Side-chain replacements in a nanobody designed against profilin

The target was profilin from Noccaea caerulescens: MSGWDAYVKALTGNGQITGAAIYGQGKPPALWAASSASFIKADEVSALNTGLADSKAFDALSGTGFFINGVKFMKLNSELGHVIRGKQGEQAAVAAFSKKAIIIAVGKASPQEISNPVEKMAADLSAKGF

The starting binder was this nanobody, numbered sequentially along the chain: QVQLQESGGGLVQAGGSLRLSCAASGSISSFGIMGWYRQAPGKQRELVAHSLSNGMTVYADSVKGRFTISRDNAKNTVYLQMNSLKPEDTAVYYCNAVTFLEDPAPRGYWGQGTQVTVSS

All structures here were computed models of target and binder, and all binding outcomes were predictions drawn from them, not measurements.

Variant 1. Asn54→Val replaced a binder CDR2 residue that lay against the target's helical Lys120 and Asp124, with a backbone hydrogen bond to Lys120. The result was a predicted gain over the starting design. Valine kept both packing contacts without the hydrogen bond, suggesting that a compact nonpolar group suited the hydrocarbon parts of these charged side chains. This variant became the template, the running best on which further replacements were made.

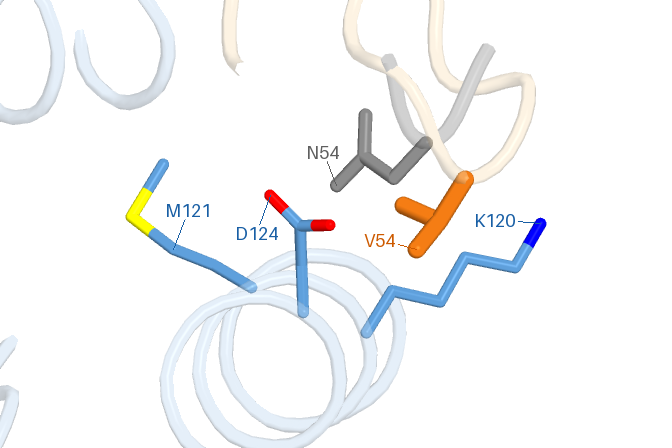
Asn54→Val near target Lys120, Met121 and Asp124, with the old side chain gray, the new one orange and the target's residues blue. Only one of the repeated predictions is pictured each time, with dashes for its possible hydrogen bonds; a bond that most other predictions lack is treated as absent in the text.

Variant 2. Gly32→Asn + Thr99→Val + Pro104→Ala altered CDR1 and CDR3. Gly32 had grazed target Tyr7 and Lys128, Pro104 had brushed target Phe130, and Thr99 had no stable contact. Together they gave a predicted gain and were carried into the template. Asn32 made a backbone hydrogen bond to Tyr7, while Val99 and Ala104 had no lasting partners. The binder shifted, bringing its Ile33 onto target Gly3 and its Met56 onto target Leu11 while giving up some other contacts. Better seating may have helped, but no single replacement could be credited.

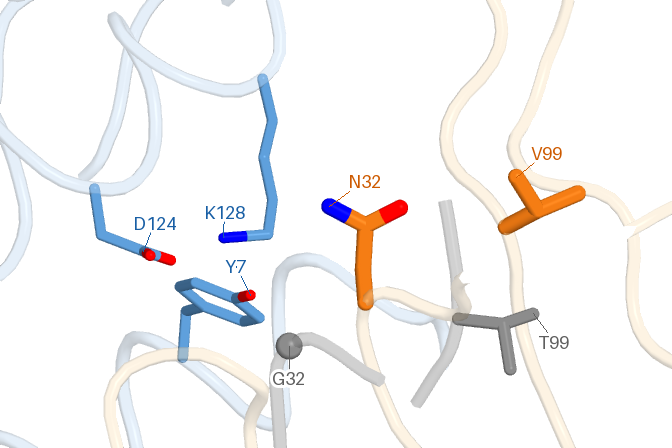
Gly32→Asn and Thr99→Val, with target Tyr7, Asp124 and Lys128.

Variant 3. Val54→Arg + Met56→Leu + Glu102→Met changed three contacting residues. Val54 had rested on target Lys120 and Asp124, Met56 in CDR2 on target Ala10, Leu11 and Met121, and Glu102 in CDR3 had formed a salt bridge with target Lys100. A large predicted loss followed, and the template was kept. In a shifted pose, Arg54 met Asp124 and Ala127, Leu56 touched only Lys120, and Met102 had no steady partner. Losing both a nonpolar cluster and a charge pair could explain the result, though this variant could not separate them.

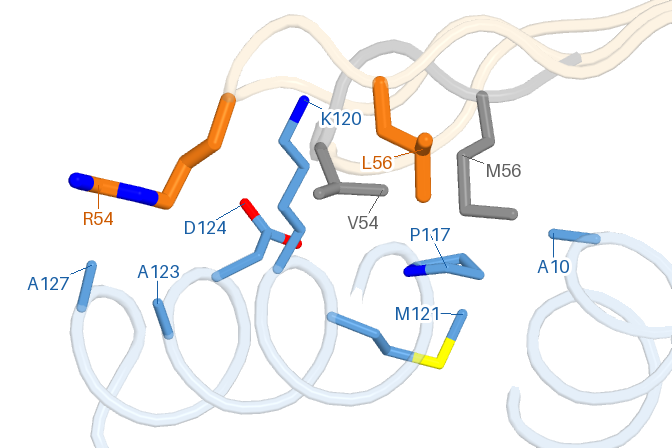
Val54→Arg and Met56→Leu, with target residues including Ala10, Lys120, Met121, Asp124 and Ala127.

Variant 4. Met56→Val shortened the binder side chain that spanned Ala10 and Leu11 on one target helix and Met121 on another. The predicted loss was large. No reliable binding arrangement emerged, so new contacts could not be assigned. A short, branched valine probably could not cover the distance that methionine did.

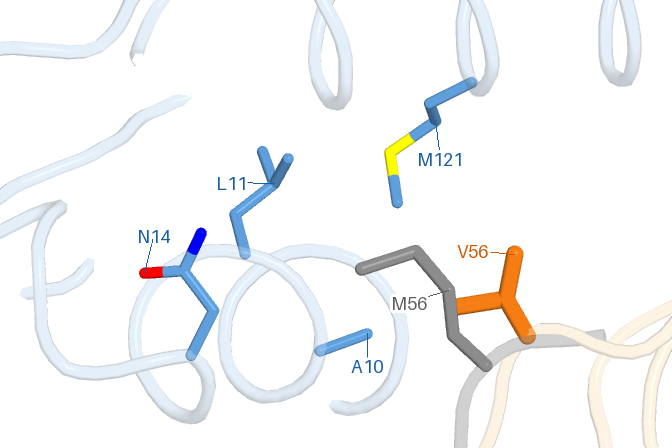
Met56→Val, with target Ala10, Leu11, Asn14 and Met121.

Variant 5. Leu52→Phe enlarged a CDR2 residue seated on target Tyr7 and Ala10. This produced a large predicted loss. Phenylalanine kept both partners and added target Met121, but the binder moved. Despite new contacts elsewhere, its Asn32 and Ser53 lost their hydrogen bonds to target Tyr7 and Asp124. The ring was probably too bulky to fit without displacing its neighbors.

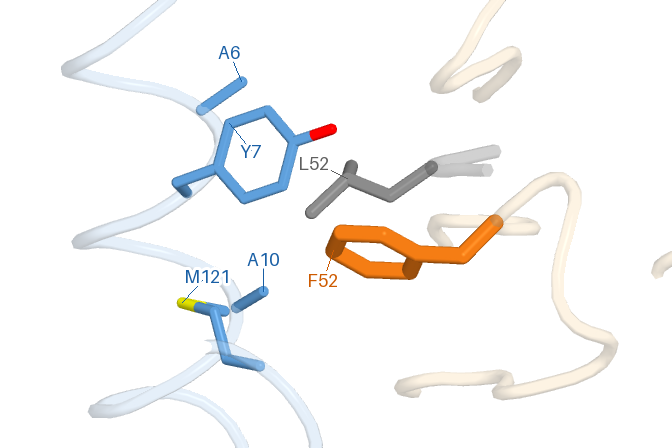
Leu52→Phe, with target Ala6, Tyr7, Ala10 and Met121.

Variant 6. Phe100→Tyr added a hydroxyl to the CDR3 ring that nestled among target Gly3, Trp4, Tyr7, Leu125 and Phe130. The outcome was a large predicted loss. Tyrosine hydrogen-bonded to the backbone of Gly3 and Trp4 but no longer packed against Tyr7 or Leu125, and binder His50 and Pro106 lost contacts too. Accommodating a polar tip in this mostly nonpolar site seemed to cost more than the new bonds returned.

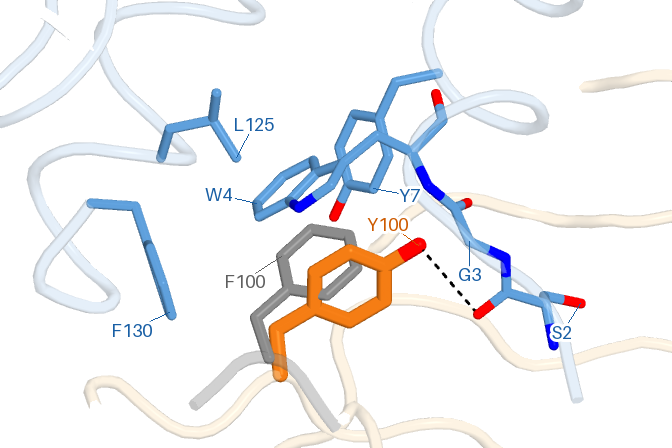
Phe100→Tyr, with target Ser2, Gly3, Trp4, Tyr7, Leu125 and Phe130.

Variant 7. Leu52→Thr put a smaller, more polar residue where the binder's leucine had covered target Tyr7 and Ala10. It came out as a predicted loss. Threonine reached only Tyr7, and a new hydrogen bond from binder Ser53 to target Lys128 did not compensate. Taken with phenylalanine, this suggested a site sized for a medium nonpolar side chain.

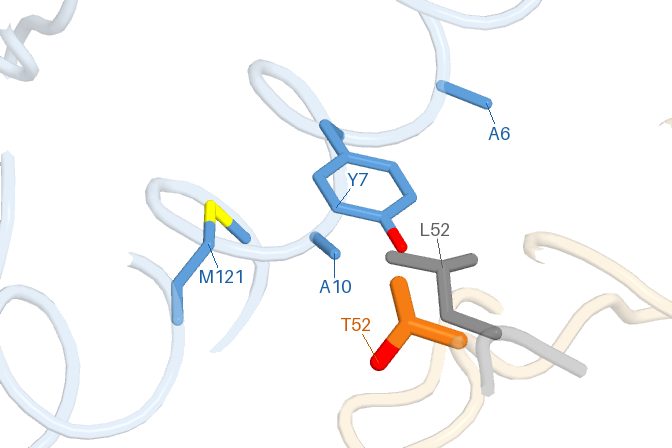
Leu52→Thr, with target Ala6, Tyr7, Ala10 and Met121.

Variant 8. Met56→Leu, now made alone, exchanged one hydrophobic binder residue for another at the contact with target Ala10, Leu11 and Met121. A large loss was predicted. Leucine retained only Ala10, so hydrophobicity appeared insufficient without methionine's long, flexible, unbranched shape. This replacement could by itself have accounted for the loss in variant 3.

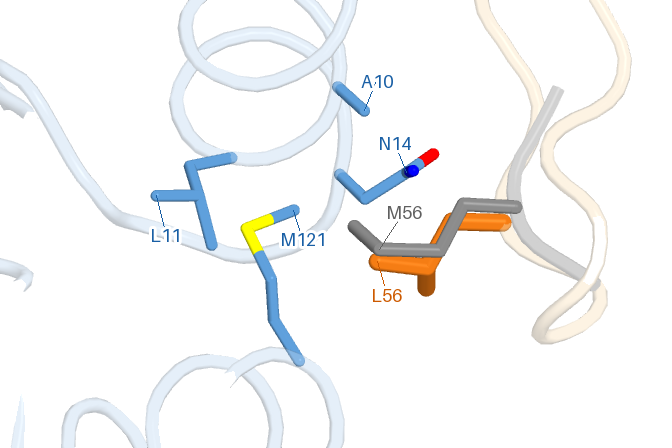
Met56→Leu, with target Ala10, Leu11, Asn14 and Met121.

Variant 9. Thr57→Tyr placed a ring at a CDR2 position that had made no consistent contact with profilin. Predicted binding was essentially unchanged, and the template stayed as it was. Tyrosine only skimmed target Ala10, presumably lying too far toward the edge of the interface to matter.

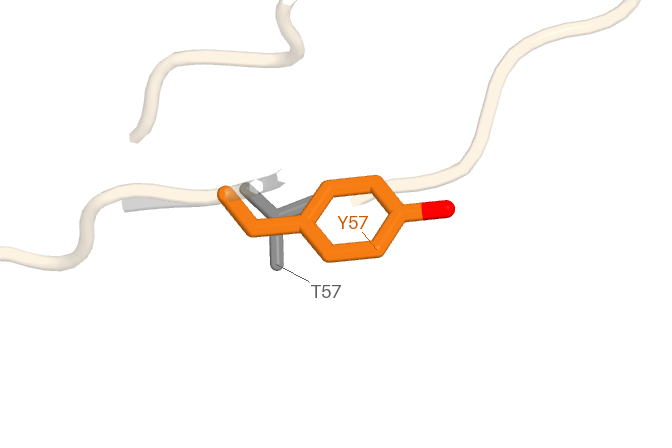
Thr57→Tyr, with no target residue close enough to be drawn.

Variant 10. Phe100→Lys introduced a positive charge where the binder's ring had met target Gly3, Trp4, Tyr7, Leu125 and Phe130. The replacement brought a large predicted loss. The model settled on no dependable pose. A likely cause was the cost of burying a charge among nonpolar groups, added to the removal of the ring.

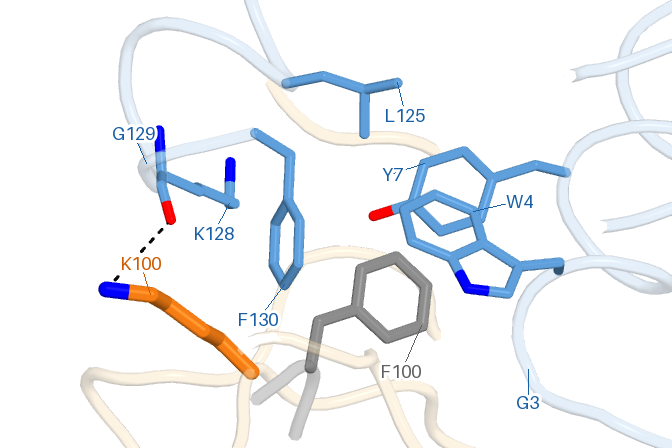
Phe100→Lys, with target residues including Trp4, Tyr7, Leu125, Lys128 and Phe130.

Variant 11. Phe100→Val set a small nonpolar side chain in place of the binder ring that had packed against target Trp4, Tyr7, Phe130 and their neighbors. Here too the predicted loss was large. The binder's placement was uncertain, and valine probably left too much of the hydrophobic site unfilled.

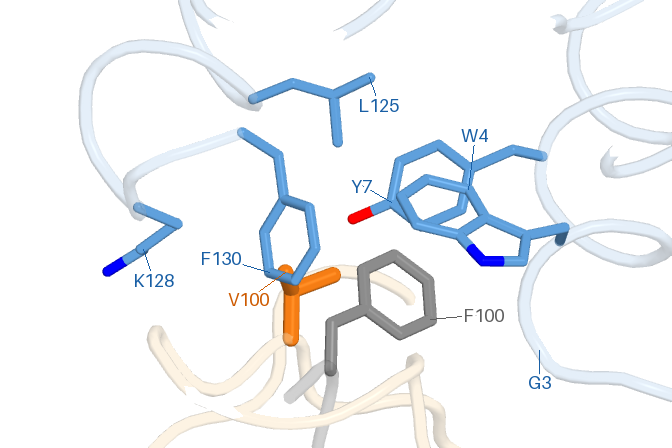
Phe100→Val, with target residues including Gly3, Trp4, Tyr7, Leu125 and Phe130.

Variant 12. Phe100→Trp enlarged the binder's aromatic contact with target Gly3, Trp4, Tyr7, Leu125 and Phe130. This was a predicted loss, though milder than with tyrosine. Tryptophan held all those partners except Leu125, while binder Glu102 lost its salt bridge to target Lys100. The larger ring seemed chemically suitable but may have strained the surrounding loop.

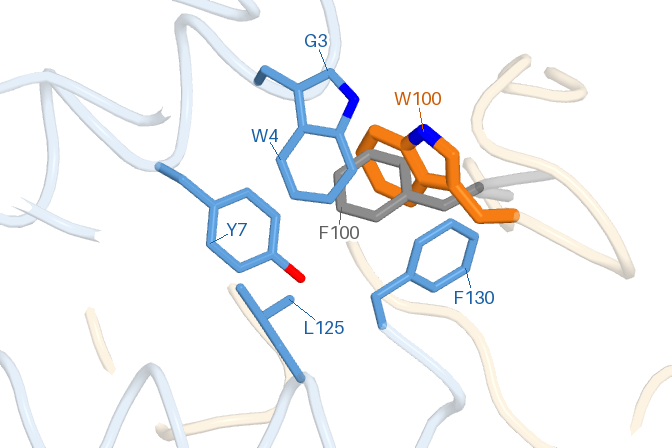
Phe100→Trp, with target Gly3, Trp4, Tyr7, Leu125 and Phe130.

Variant 13. Phe100→Leu substituted an aliphatic group for the binder ring lodged in that same target site around Trp4 and Tyr7. The model returned a predicted loss, smaller than with valine. Leucine kept Gly3, Trp4, Tyr7 and Phe130 but missed Leu125, and binder Pro106 came away from Trp4. It apparently had enough bulk to hold the pose, but matched the aromatic surroundings less well than a flat ring.

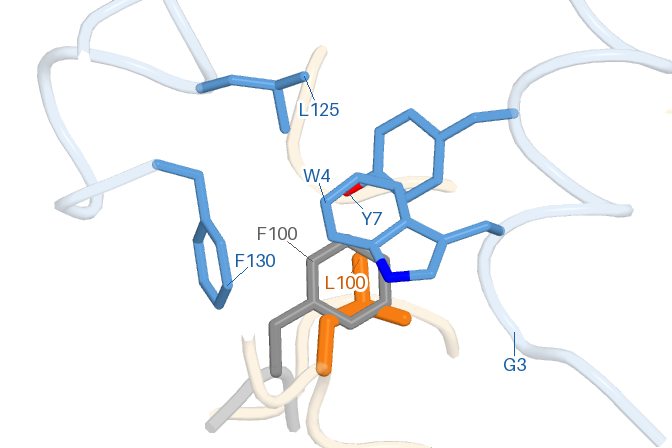
Phe100→Leu, with target Gly3, Trp4, Tyr7, Leu125 and Phe130.

Variant 14. Val54→Arg was tested alone, at the binder position resting on target Lys120 and Asp124. It led to a large predicted loss. No trustworthy pose was found. Arginine might have paired with Asp124, but its length and its like charge beside Lys120 plausibly outweighed that. Variant 3 had therefore contained at least two separately unfavorable replacements.

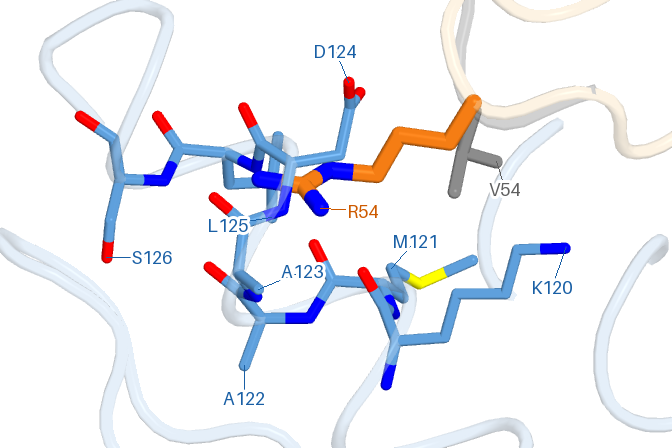
Val54→Arg laid onto the template's pose, with target residues including Lys120, Met121 and Asp124.

Variant 15. Met56→Gln offered a polar side chain of similar length where the binder's methionine had touched target Ala10, Leu11 and Met121. The change registered as a large predicted loss. Glutamine contacted only Ala10. Read alongside valine and leucine, this implied that the site called for both reach and nonpolar character.

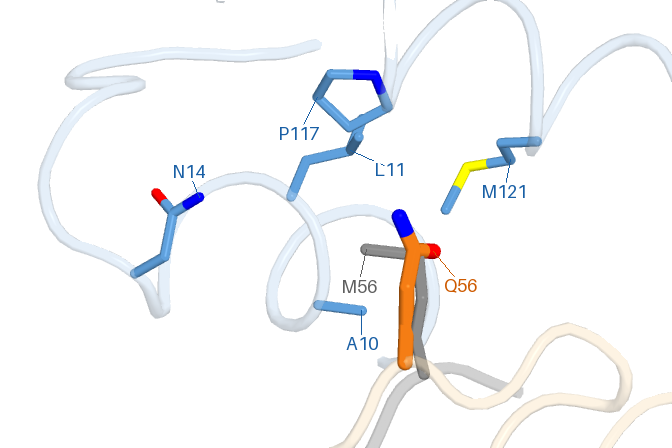
Met56→Gln, with target Ala10, Leu11, Asn14, Pro117 and Met121.

Variant 16. Ala105→Arg changed a CDR3 residue that had no regular contact with the target. The result was a large predicted gain, and the variant became the template. Arginine made no steady contact either, so direct binding did not explain the gain. Neighboring Ala104, however, now packed against target Trp4 and formed a backbone hydrogen bond with it, and binder Glu102 made a backbone hydrogen bond to target Lys100. Some packing disappeared, including binder Phe100 against Leu125 and Pro106 against Trp4. Arginine may have favored a better-fitting loop shape.

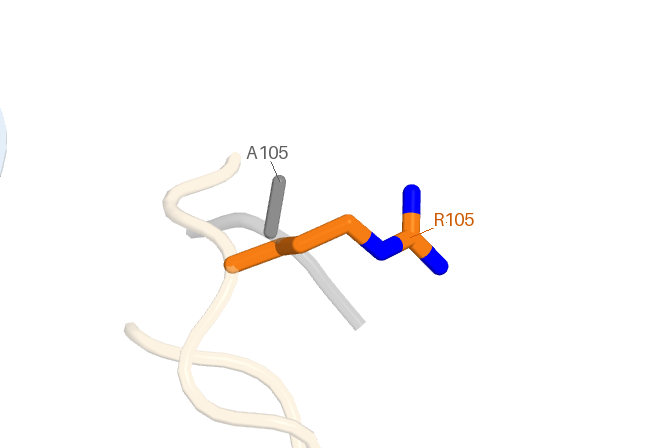
Ala105→Arg, with no target residue close enough to be drawn.

The best design overall was variant 16, carrying Gly32→Asn + Asn54→Val + Thr99→Val + Pro104→Ala + Ala105→Arg. It showed a large predicted gain over the start, with a confidently modeled interface.

Its sequence was: QVQLQESGGGLVQAGGSLRLSCAASGSISSFNIMGWYRQAPGKQRELVAHSLSVGMTVYADSVKGRFTISRDNAKNTVYLQMNSLKPEDTAVYYCNAVVFLEDARPRGYWGQGTQVTVSS

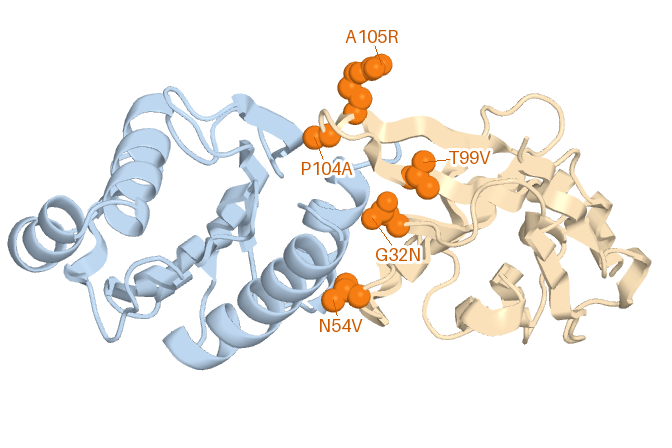
The whole final complex, with the target pale blue, the binder pale orange and the side chains that differ from the start as orange spheres.

Overall, the predictions favored a binder that fitted nonpolar side chains closely against two target helices and the adjoining loops. Binder position 100 did best with phenylalanine, among target Gly3, Trp4, Tyr7 and Phe130. Position 56 called for methionine to span target Ala10, Leu11 and Met121. Position 52 preferred leucine over target Tyr7 and Ala10, and position 54 a compact valine against target Lys120 and Asp124. Hydrogen bonds from binder Asn32, Ser53, Glu102 and Ala104 surrounded this core, though their individual worth was not isolated. Arginine at position 105 was favored, apparently indirectly, while tyrosine at 57 made little difference.

The predictions argued against polar, charged, smaller or larger residues at binder position 100, branched or polar ones at 56, a ring or a small polar group at 52, and arginine at 54. On this surface, an added contact or hydrogen bond did not repay disturbing the fit of the core.